Target, the transcription elongation factor GreA from Tissierellia bacterium: MDNKGIILTRSGLEKAERELEFLRLVKKKEIAERIKEARLYGDLSENAEYDEAKNAQAENEFQIEKLENIIKFATILDEDDIPNDTVYIGTRVVVMDEATDENLTFEVVGALEADPFTHKVSNASPLGAGLIGRAVGDVAEIETPAGKVRYRIMEIARKGQ

Starting minibinder, 63 residues: PLSVLDLYLRLARRGDVRRARFLFYVFMYPEDDDDDDDDDDEAERRFDRDFDRFYRRLIRRLQ

In silico complex, binder last:
Amino acid sequence: MDNKGIILTRSGLEKAERELEFLRLVKKKEIAERIKEARLYGDLSENAEYDEAKNAQAENEFQIEKLENIIKFATILDEDDIPNDTVYIGTRVVVMDEATDENLTFEVVGALEADPFTHKVSNASPLGAGLIGRAVGDVAEIETPAGKVRYRIMEIARKGQ
Amino acid sequence: PLSVLDLYLRLARRGDVRRARFLFYVFMYPEDDDDDDDDDDEAERRFDRDFDRFYRRLIRRLQ
């Protein structure tokens, strides 16, 4: 039914496992303590601490479930399988926005490694998904709620190349 | 070529929040392909919170 192409590097898997352990053992306990302390205020209608702790609990459980599924179904990427002539996880790409003629560079990574502050774009994002498998000279048309955007692939290299 | 971070910083410097939000969606927000639609309002709120947090951090770097 759902065929999720969850792909992790070895370091990505290790990071996911460490995060899951932290959420299950450390953060879950911290949130339980926050809820216990918040209940000491009794029936106060303005118990913002309790509300925040319950929201944190729900978010924590959601993250745990998400990480459990990622770890269970991920395919571990061998570094030797990373191409240098097509876009894939582990490649650095340069694209040109055909509307503005501006060149943009980033690394395509798995969803857990994506980070706007380190120039990493997820293969599951609209841009990443639109680029996977394409070669230099190809144009990826990406449809968003705000319209379509077109990127031409100018360069592809293995990370560190 | 301009890095993704450099583009974000330029947009923030110009106050172009709409474009920054668009690019945050395009670059960062993994599509949720679960077809259960009773999570749509929560997904939008989560995106808005994530973008607001990201954008505040971005602005802080300009200062």
């Amino acid at each position: 039914m759902d065929n999720k192409g969850i792909i992790l590097t070895r370091s990505g898997l290790e990071k996911a496992e460490r995060e899951l352990e932290f959420l299950r053992l450390v953060k879950k306990k911290e949130i339980a303590e926050r809820i216990k302390e918040a209940r000491l205020y009794g029936d106060l209608s303005e118990n913002a601490e309790y509300d925040e702790a319950k929201n944190a609990q729900a978010e924590n459980e959601f993250q745990i479930e998400k990480l459990e599924n990622i770890i269970k179904f991920a395919t571990i990427l061998d570094e030797d399988d990373i191409p240098n002539d097509t876009v894939y996880i582990g490649t650095r790409v340069v694209v040109m926005d055909e509307a503005t003629d501006e060149n943009l560079t980033f690394e395509v990574v798995g969803a857990l490694e994506a980070d706007p502050f380190t120039h990493k774009v997820s293969n599951a994002s609209p841009l990443g998904a639109g680029l996977i498998g394409r070669a230099v000279g190809d144009v990826a048309e990406i449809e968003t709620p705000a319209g379509k955007v077109r990127y031409r692939i100018m360069e592809i290299a293995r990370k560190g190349q | 070529p301009l890095s993704v971070l450099d583009l974000y910083l330029r947009l923030a410097r110009r106050g172009d929040v709409r474009r920054a939000r668009f690019l945050f969606y395009v670059f960062m927000y993994p599509e949720d392909d679960d077809d259960d639609d009773d999570d749509d309002d929560e997904a939008e709120r989560r995106f808005d919170r994530d973008f607001d947090r990201f954008y505040r951090r971005l602005i802080r770097r300009l200062q």

The site includes a target strand running from Glu102 to Phe106, a loop carrying Pro116 and Phe117, a helical segment at Pro126 and Leu127, and the strands and turn around Thr144. The binder meets it with its N-terminus and its first, second and fourth helices. All structures and outcomes here are computed predictions, with nothing measured at the bench.

## Design 1

The starting binder is the current lead. Its Leu2 makes backbone hydrogen bonds with target Asn103 and Thr105, while its Leu7 rests on target Leu104. Introduce leucine 2 to isoleucine and leucine 7 to tyrosine, and predicted binding declines. The hydrogen bonds persist, and the new residues add target Leu104 and Glu102, respectively. The binder's Pro1 loses target Thr105, however, which may offset those gains.

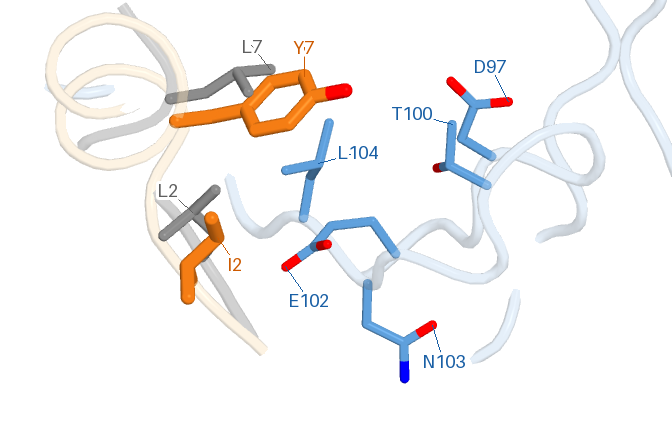
Leucine 2 to isoleucine and leucine 7 to tyrosine, with old side chains gray, new ones orange and target residues, including Glu102, Asn103 and Leu104, blue. These views use one predicted model apiece and draw its polar contacts as dashes; the discussion ignores those that don't recur across predictions.

## Design 2

Proline 1 to serine and leucine 5 to glycine replace residues lying against target Asn103 and Thr105, and Phe117 and His119, respectively. The pair appears to compromise predicted binding. No reliable pose emerges, perhaps because both remove nonpolar surface and glycine also loosens the first helix.

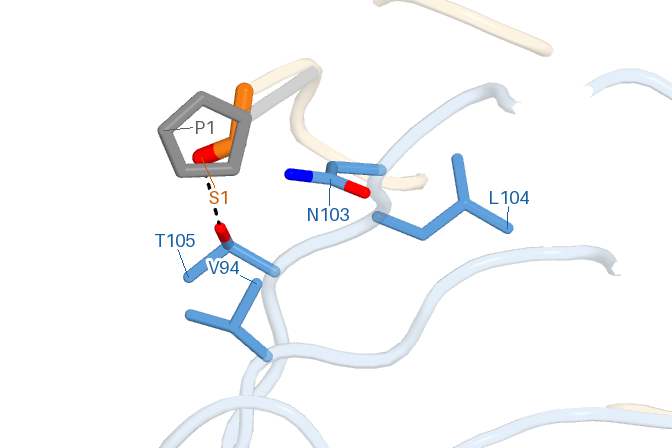
Proline 1 to serine, near target Val94, Asn103 and Thr105.

## Design 3

The substitutions are phenylalanine 27 to glutamine and arginine 46 to tryptophan. The ring, in the second helix, sits on target Leu127; the arginine has no steady partner. The modelled hold is far looser, with no convincing placement. Losing a hydrophobic anchor is a plausible cause, though the tryptophan may contribute.

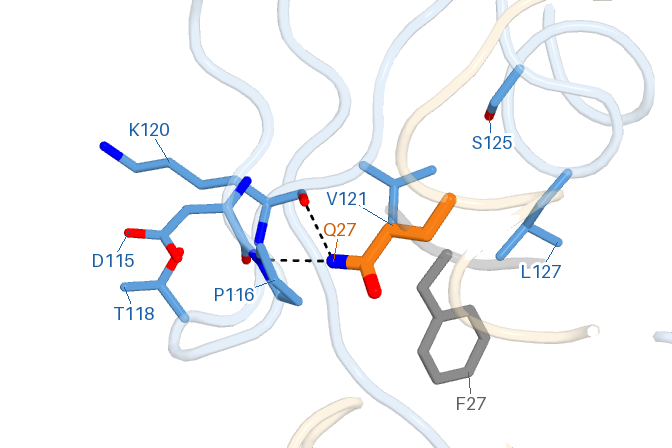
Phenylalanine 27 to glutamine, near target Val121, Ser125 and Leu127.

## Design 4

Change proline 1 to methionine, at the tip touching target Asn103 and Thr105, and what you get is a decline in predicted binding. Methionine keeps both partners and adds target Val94, so the contacts do not explain the loss.

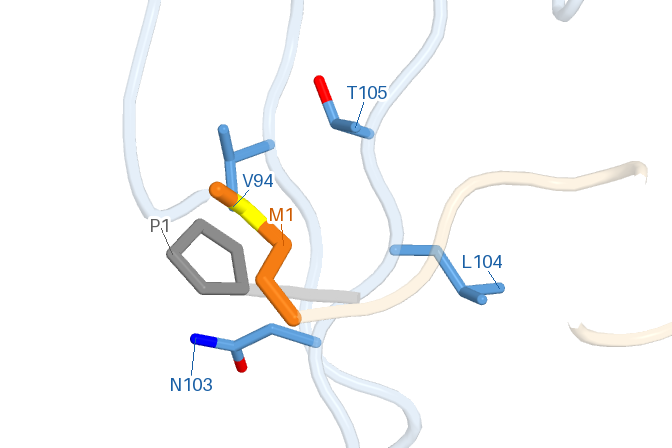
Proline 1 to methionine, beside target Val94, Asn103 and Thr105.

## Design 5

Leucine 2 to tyrosine alters the residue paired with the target strand, and phenylalanine 27 to isoleucine alters the one on target Leu127. Together they appear to compromise modelled binding severely. The pose becomes uncertain. A branched aliphatic side chain may be a poor replacement for the ring, but its effect is not isolated.

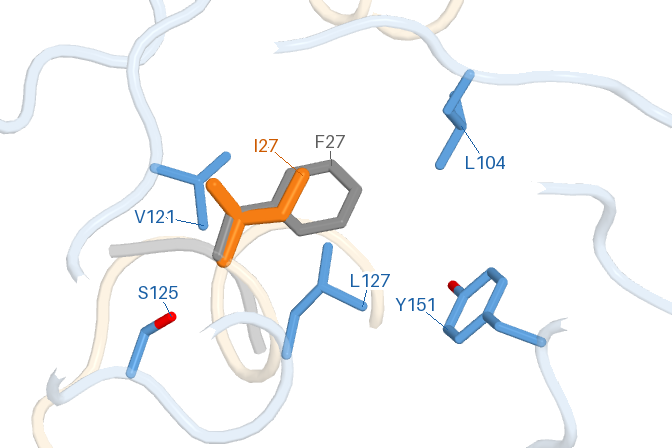
Phenylalanine 27 to isoleucine, near target Val121, Leu127 and Tyr151.

## Design 6

Next is valine 26 to threonine, where the second helix meets target Leu127 through packing and a backbone hydrogen bond. The predicted hold is looser, and the binder finds no dependable position. Threonine has nearly valine's shape, so its hydroxyl probably suits this nonpolar patch poorly.

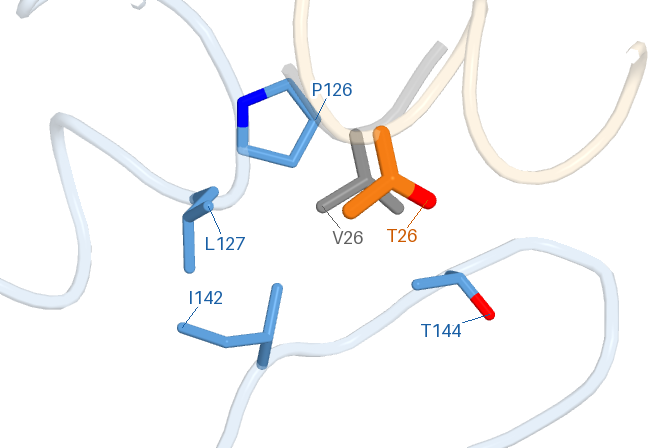
Valine 26 to threonine, near target Leu127, Ile142 and Thr144.

## Design 7

The binder's Phe22 lies across target Thr144, Ala146 and Val149, and its Val26 against target Leu127. Introduce phenylalanine 22 to glutamine and valine 26 to isoleucine, and predicted binding hardly shifts, leaving the current lead in place. Glutamine hydrogen-bonds to target Thr144, while isoleucine keeps valine's contacts and reaches target Thr144 and Val149, possibly compensating for the missing ring.

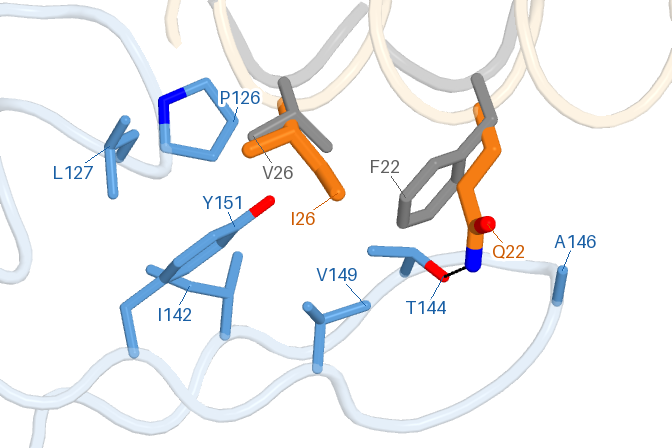
Valine 26 to isoleucine and phenylalanine 22 to glutamine, near target Leu127, Thr144 and Val149.

## Design 8

Serine 3 to proline and proline 30 to aspartate both fall in loops. The serine hydrogen-bonds to target His119, and the original proline grazes target Ala124. The pair appears to boost predicted binding and makes this the current lead.

The new proline nestles against target Thr105 and His119, while the aspartate only brushes target Ala111 and Ala124. The binder's Val4 gains a backbone hydrogen bond with target Thr105, its Tyr29 meets target Pro126, and its Leu58 replaces its Arg61 on target Phe117. Proline may stiffen the N-terminus for strand pairing, though either substitution could be responsible.

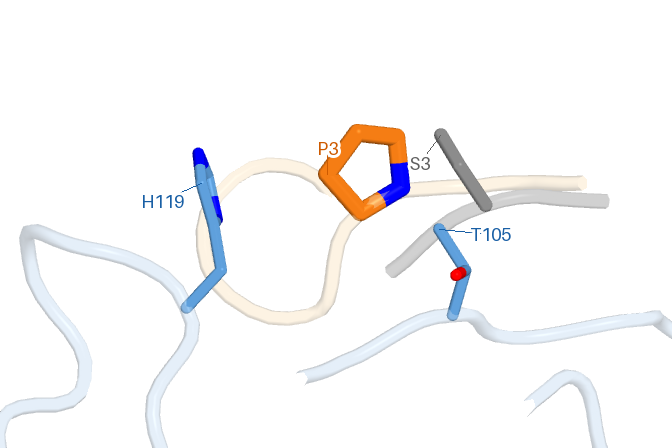
Serine 3 to proline, beside target Thr105 and His119.

## Design 9

The substitution is methionine 28 to phenylalanine, where the end of the second helix touches target Ala114 and Pro116. The computed hold is tighter, and this becomes the current lead. The ring contacts target Asp115, Pro116 and Val121, probably filling that space better than flexible methionine.

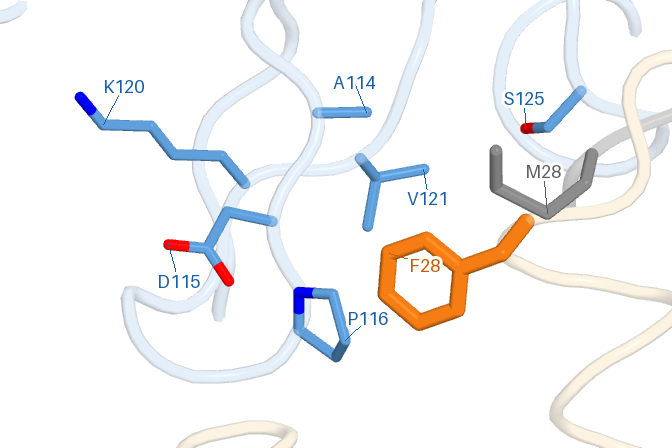
Methionine 28 to phenylalanine, near target Asp115, Pro116 and Val121.

## Design 10

Leucine 23 to methionine and arginine 61 to threonine replace residues that only skim target Tyr151 and Phe117, respectively. Introduce both and predicted binding declines. Those contacts stay marginal, and the binder's Phe27 even gains target Phe106 and Val121, so the interface offers no clear explanation.

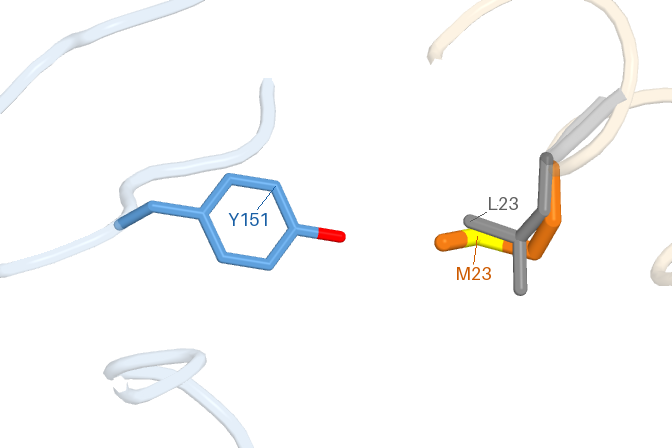
Leucine 23 to methionine near target Tyr151, with the old binder overlaid on the new pose.

## Design 11

Arginine 57 to phenylalanine, at a fourth-helix position leaning on target Phe117, appears to compromise predicted binding severely. The new ring still touches that residue, so lost contact is not the explanation. Arginine's charge may better suit a partly exposed position.

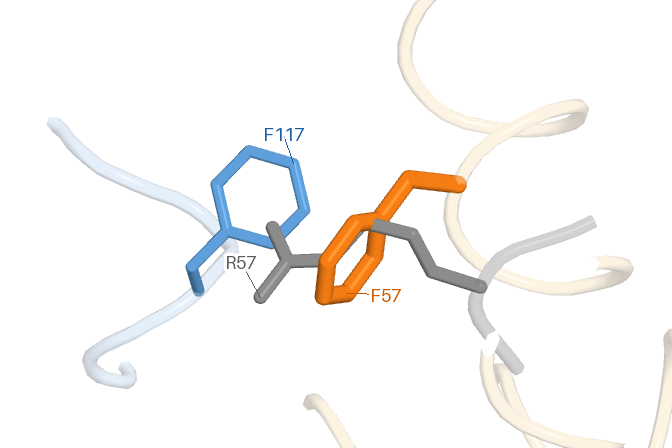
Arginine 57 to phenylalanine, beside target Phe117.

## Design 12

Leucine 23 to aspartate changes a second-helix residue in glancing contact with target Tyr151. The modelled hold is far looser, without a trustworthy pose. The leucine may support the binder's own fold, which a charged residue with low helix propensity could disturb.

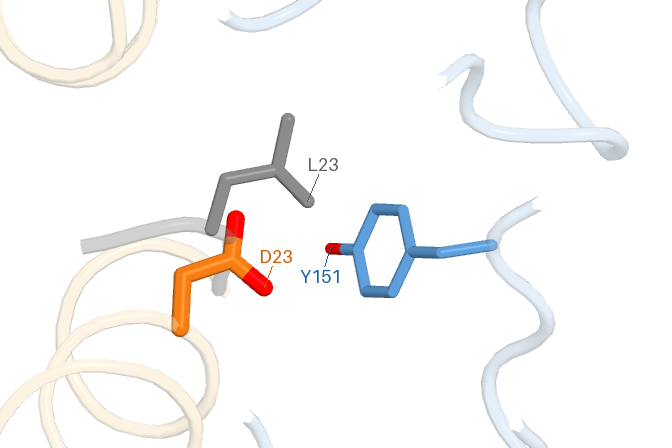
Leucine 23 to aspartate, near target Tyr151.

## Design 13

Change tyrosine 29 to glutamate, in the loop resting on target Pro126, and you get a steep decline in predicted binding. The binder can no longer be placed with confidence. Aromatic rings stack well on proline, and a carboxylate probably cannot take over that role.

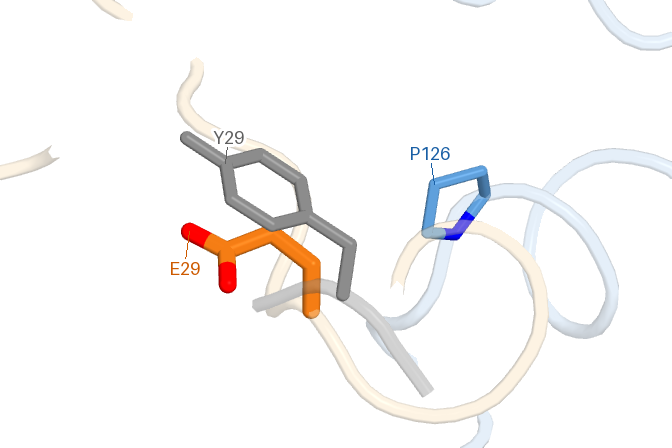
Tyrosine 29 to glutamate, beside target Pro126.

## Design 14

Leucine 23 to aspartate now comes with arginine 61 to glutamine, at positions grazing target Tyr151 and Phe117. The pair appears to compromise computed binding heavily, and no settled pose results. The aspartate does similar damage alone, so this says little about the glutamine.

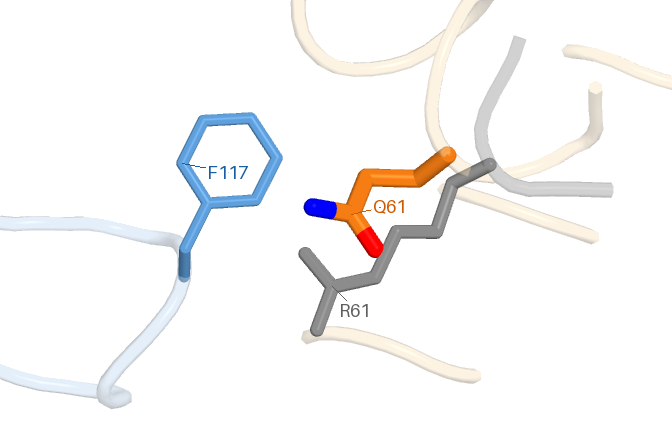
Arginine 61 to glutamine, near target Phe117.

## Design 15

The substitutions are phenylalanine 28 to leucine and glutamate 31 to asparagine. The ring touches target Asp115, Pro116 and Val121, while the glutamate makes no lasting contact. The predicted hold is looser. Leucine keeps only target Pro116, and the binder's Tyr29 loses target Pro126, suggesting that leucine underfills the space, though the asparagine may also matter.

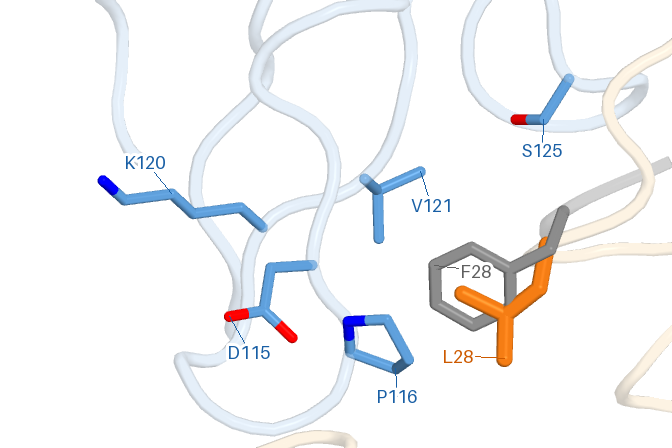
Phenylalanine 28 to leucine, near target Asp115, Pro116 and Val121.

## Design 16

The binder's Arg19 forms a salt bridge with target Asp97, while its Asp30 has no stable partner. Introduce arginine 19 to phenylalanine and aspartate 30 to methionine, and predicted binding falls sharply. There is no reliable pose to inspect; the lost charge pair is the likelier cause, but is not tested alone.

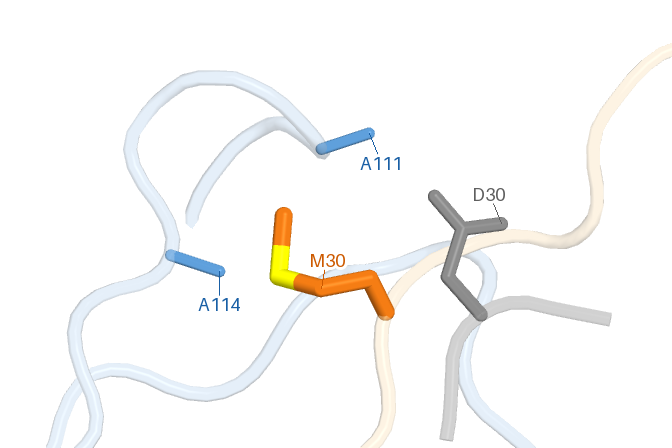
Aspartate 30 to methionine, near target Ala111 and Ala114.

## Design 17

Tyrosine 8 to phenylalanine and glutamate 31 to proline replace residues in the first and third helices, neither consistently touching the target. They appear to boost modelled binding, and both enter the current lead. The phenylalanine stays off the interface, but proline settles on target Ala124. The binder's Val26 and Phe27 also gain target Ile142 and Phe106, respectively. Proline suits the start of a helix and may steady this region, although the credit cannot be divided.

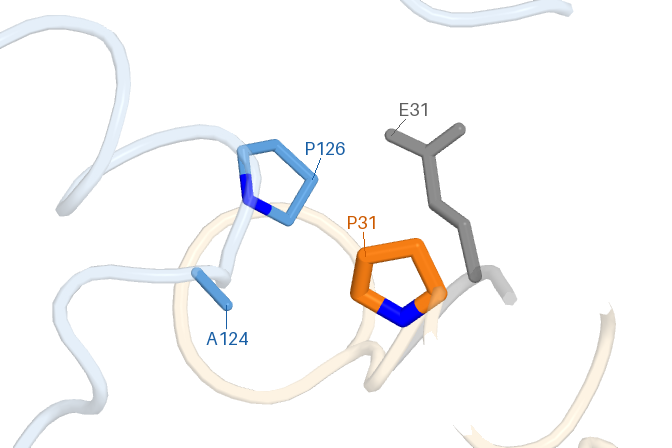
Glutamate 31 to proline, near target Ala124 and Pro126.

## Design 18

Tyrosine 29 to phenylalanine changes the ring on target Pro126, and aspartate 32 to asparagine changes a residue without steady contacts. The predicted hold is neither appreciably tighter nor looser, so the current lead stays. Phenylalanine keeps the proline contact and asparagine just reaches target Ala124, suggesting that the tyrosine hydroxyl is dispensable.

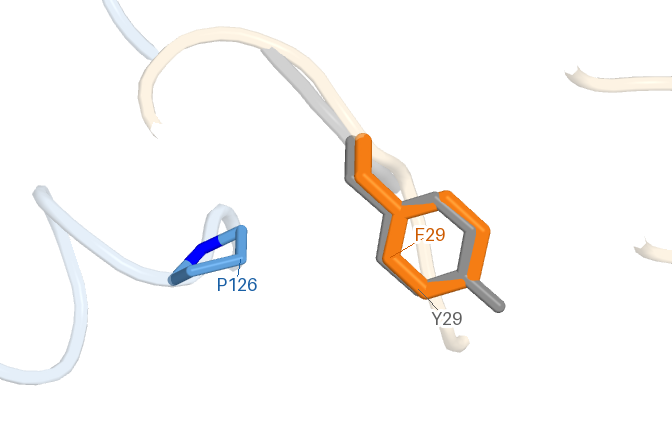
Tyrosine 29 to phenylalanine beside target Pro126, with the old binder overlaid on the new pose.

## What the predictions favor

The best overall is design 17, predicted to bind far better than the start, with a confidently modelled interface. It carries serine 3 to proline, tyrosine 8 to phenylalanine, methionine 28 to phenylalanine, proline 30 to aspartate and glutamate 31 to proline.

Final sequence: PLPVLDLFLRLARRGDVRRARFLFYVFFYDPDDDDDDDDDDEAERRFDRDFDRFYRRLIRRLQ

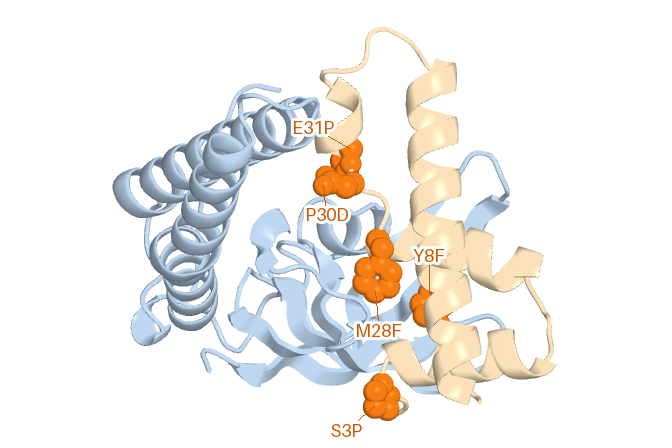
The final complex, with the target pale blue, the binder pale orange and side chains that differ from the start as orange spheres.

The predictions favor a binder whose positions 2 and 4 pair through the backbone with the target strand at Asn103 and Thr105, with proline at 1 and leucine at 5. Prolines at binder positions 3 and 31 also look favorable, though each arrives with a second substitution.

Around the second helix, they favor a nonpolar branched residue at binder position 26, phenylalanine at 27 against target Leu127, phenylalanine at 28 against target Pro116 and Val121, and an aromatic ring at 29 on target Pro126. Position 22 tolerates glutamine, at least alongside isoleucine at 26. The best design keeps arginines at 10 and 19 opposite target Glu102 and Asp97, and another at 57, which joins the binder's Phe54 and Leu58 around target Phe117.

The predictions disfavor threonine at binder position 26, acidic residues at 23 or 29, and phenylalanine at 57. Extra contacts alone do not ensure better predicted binding, and a residue that scarcely meets the target, like the binder's Leu23, can still be costly to replace.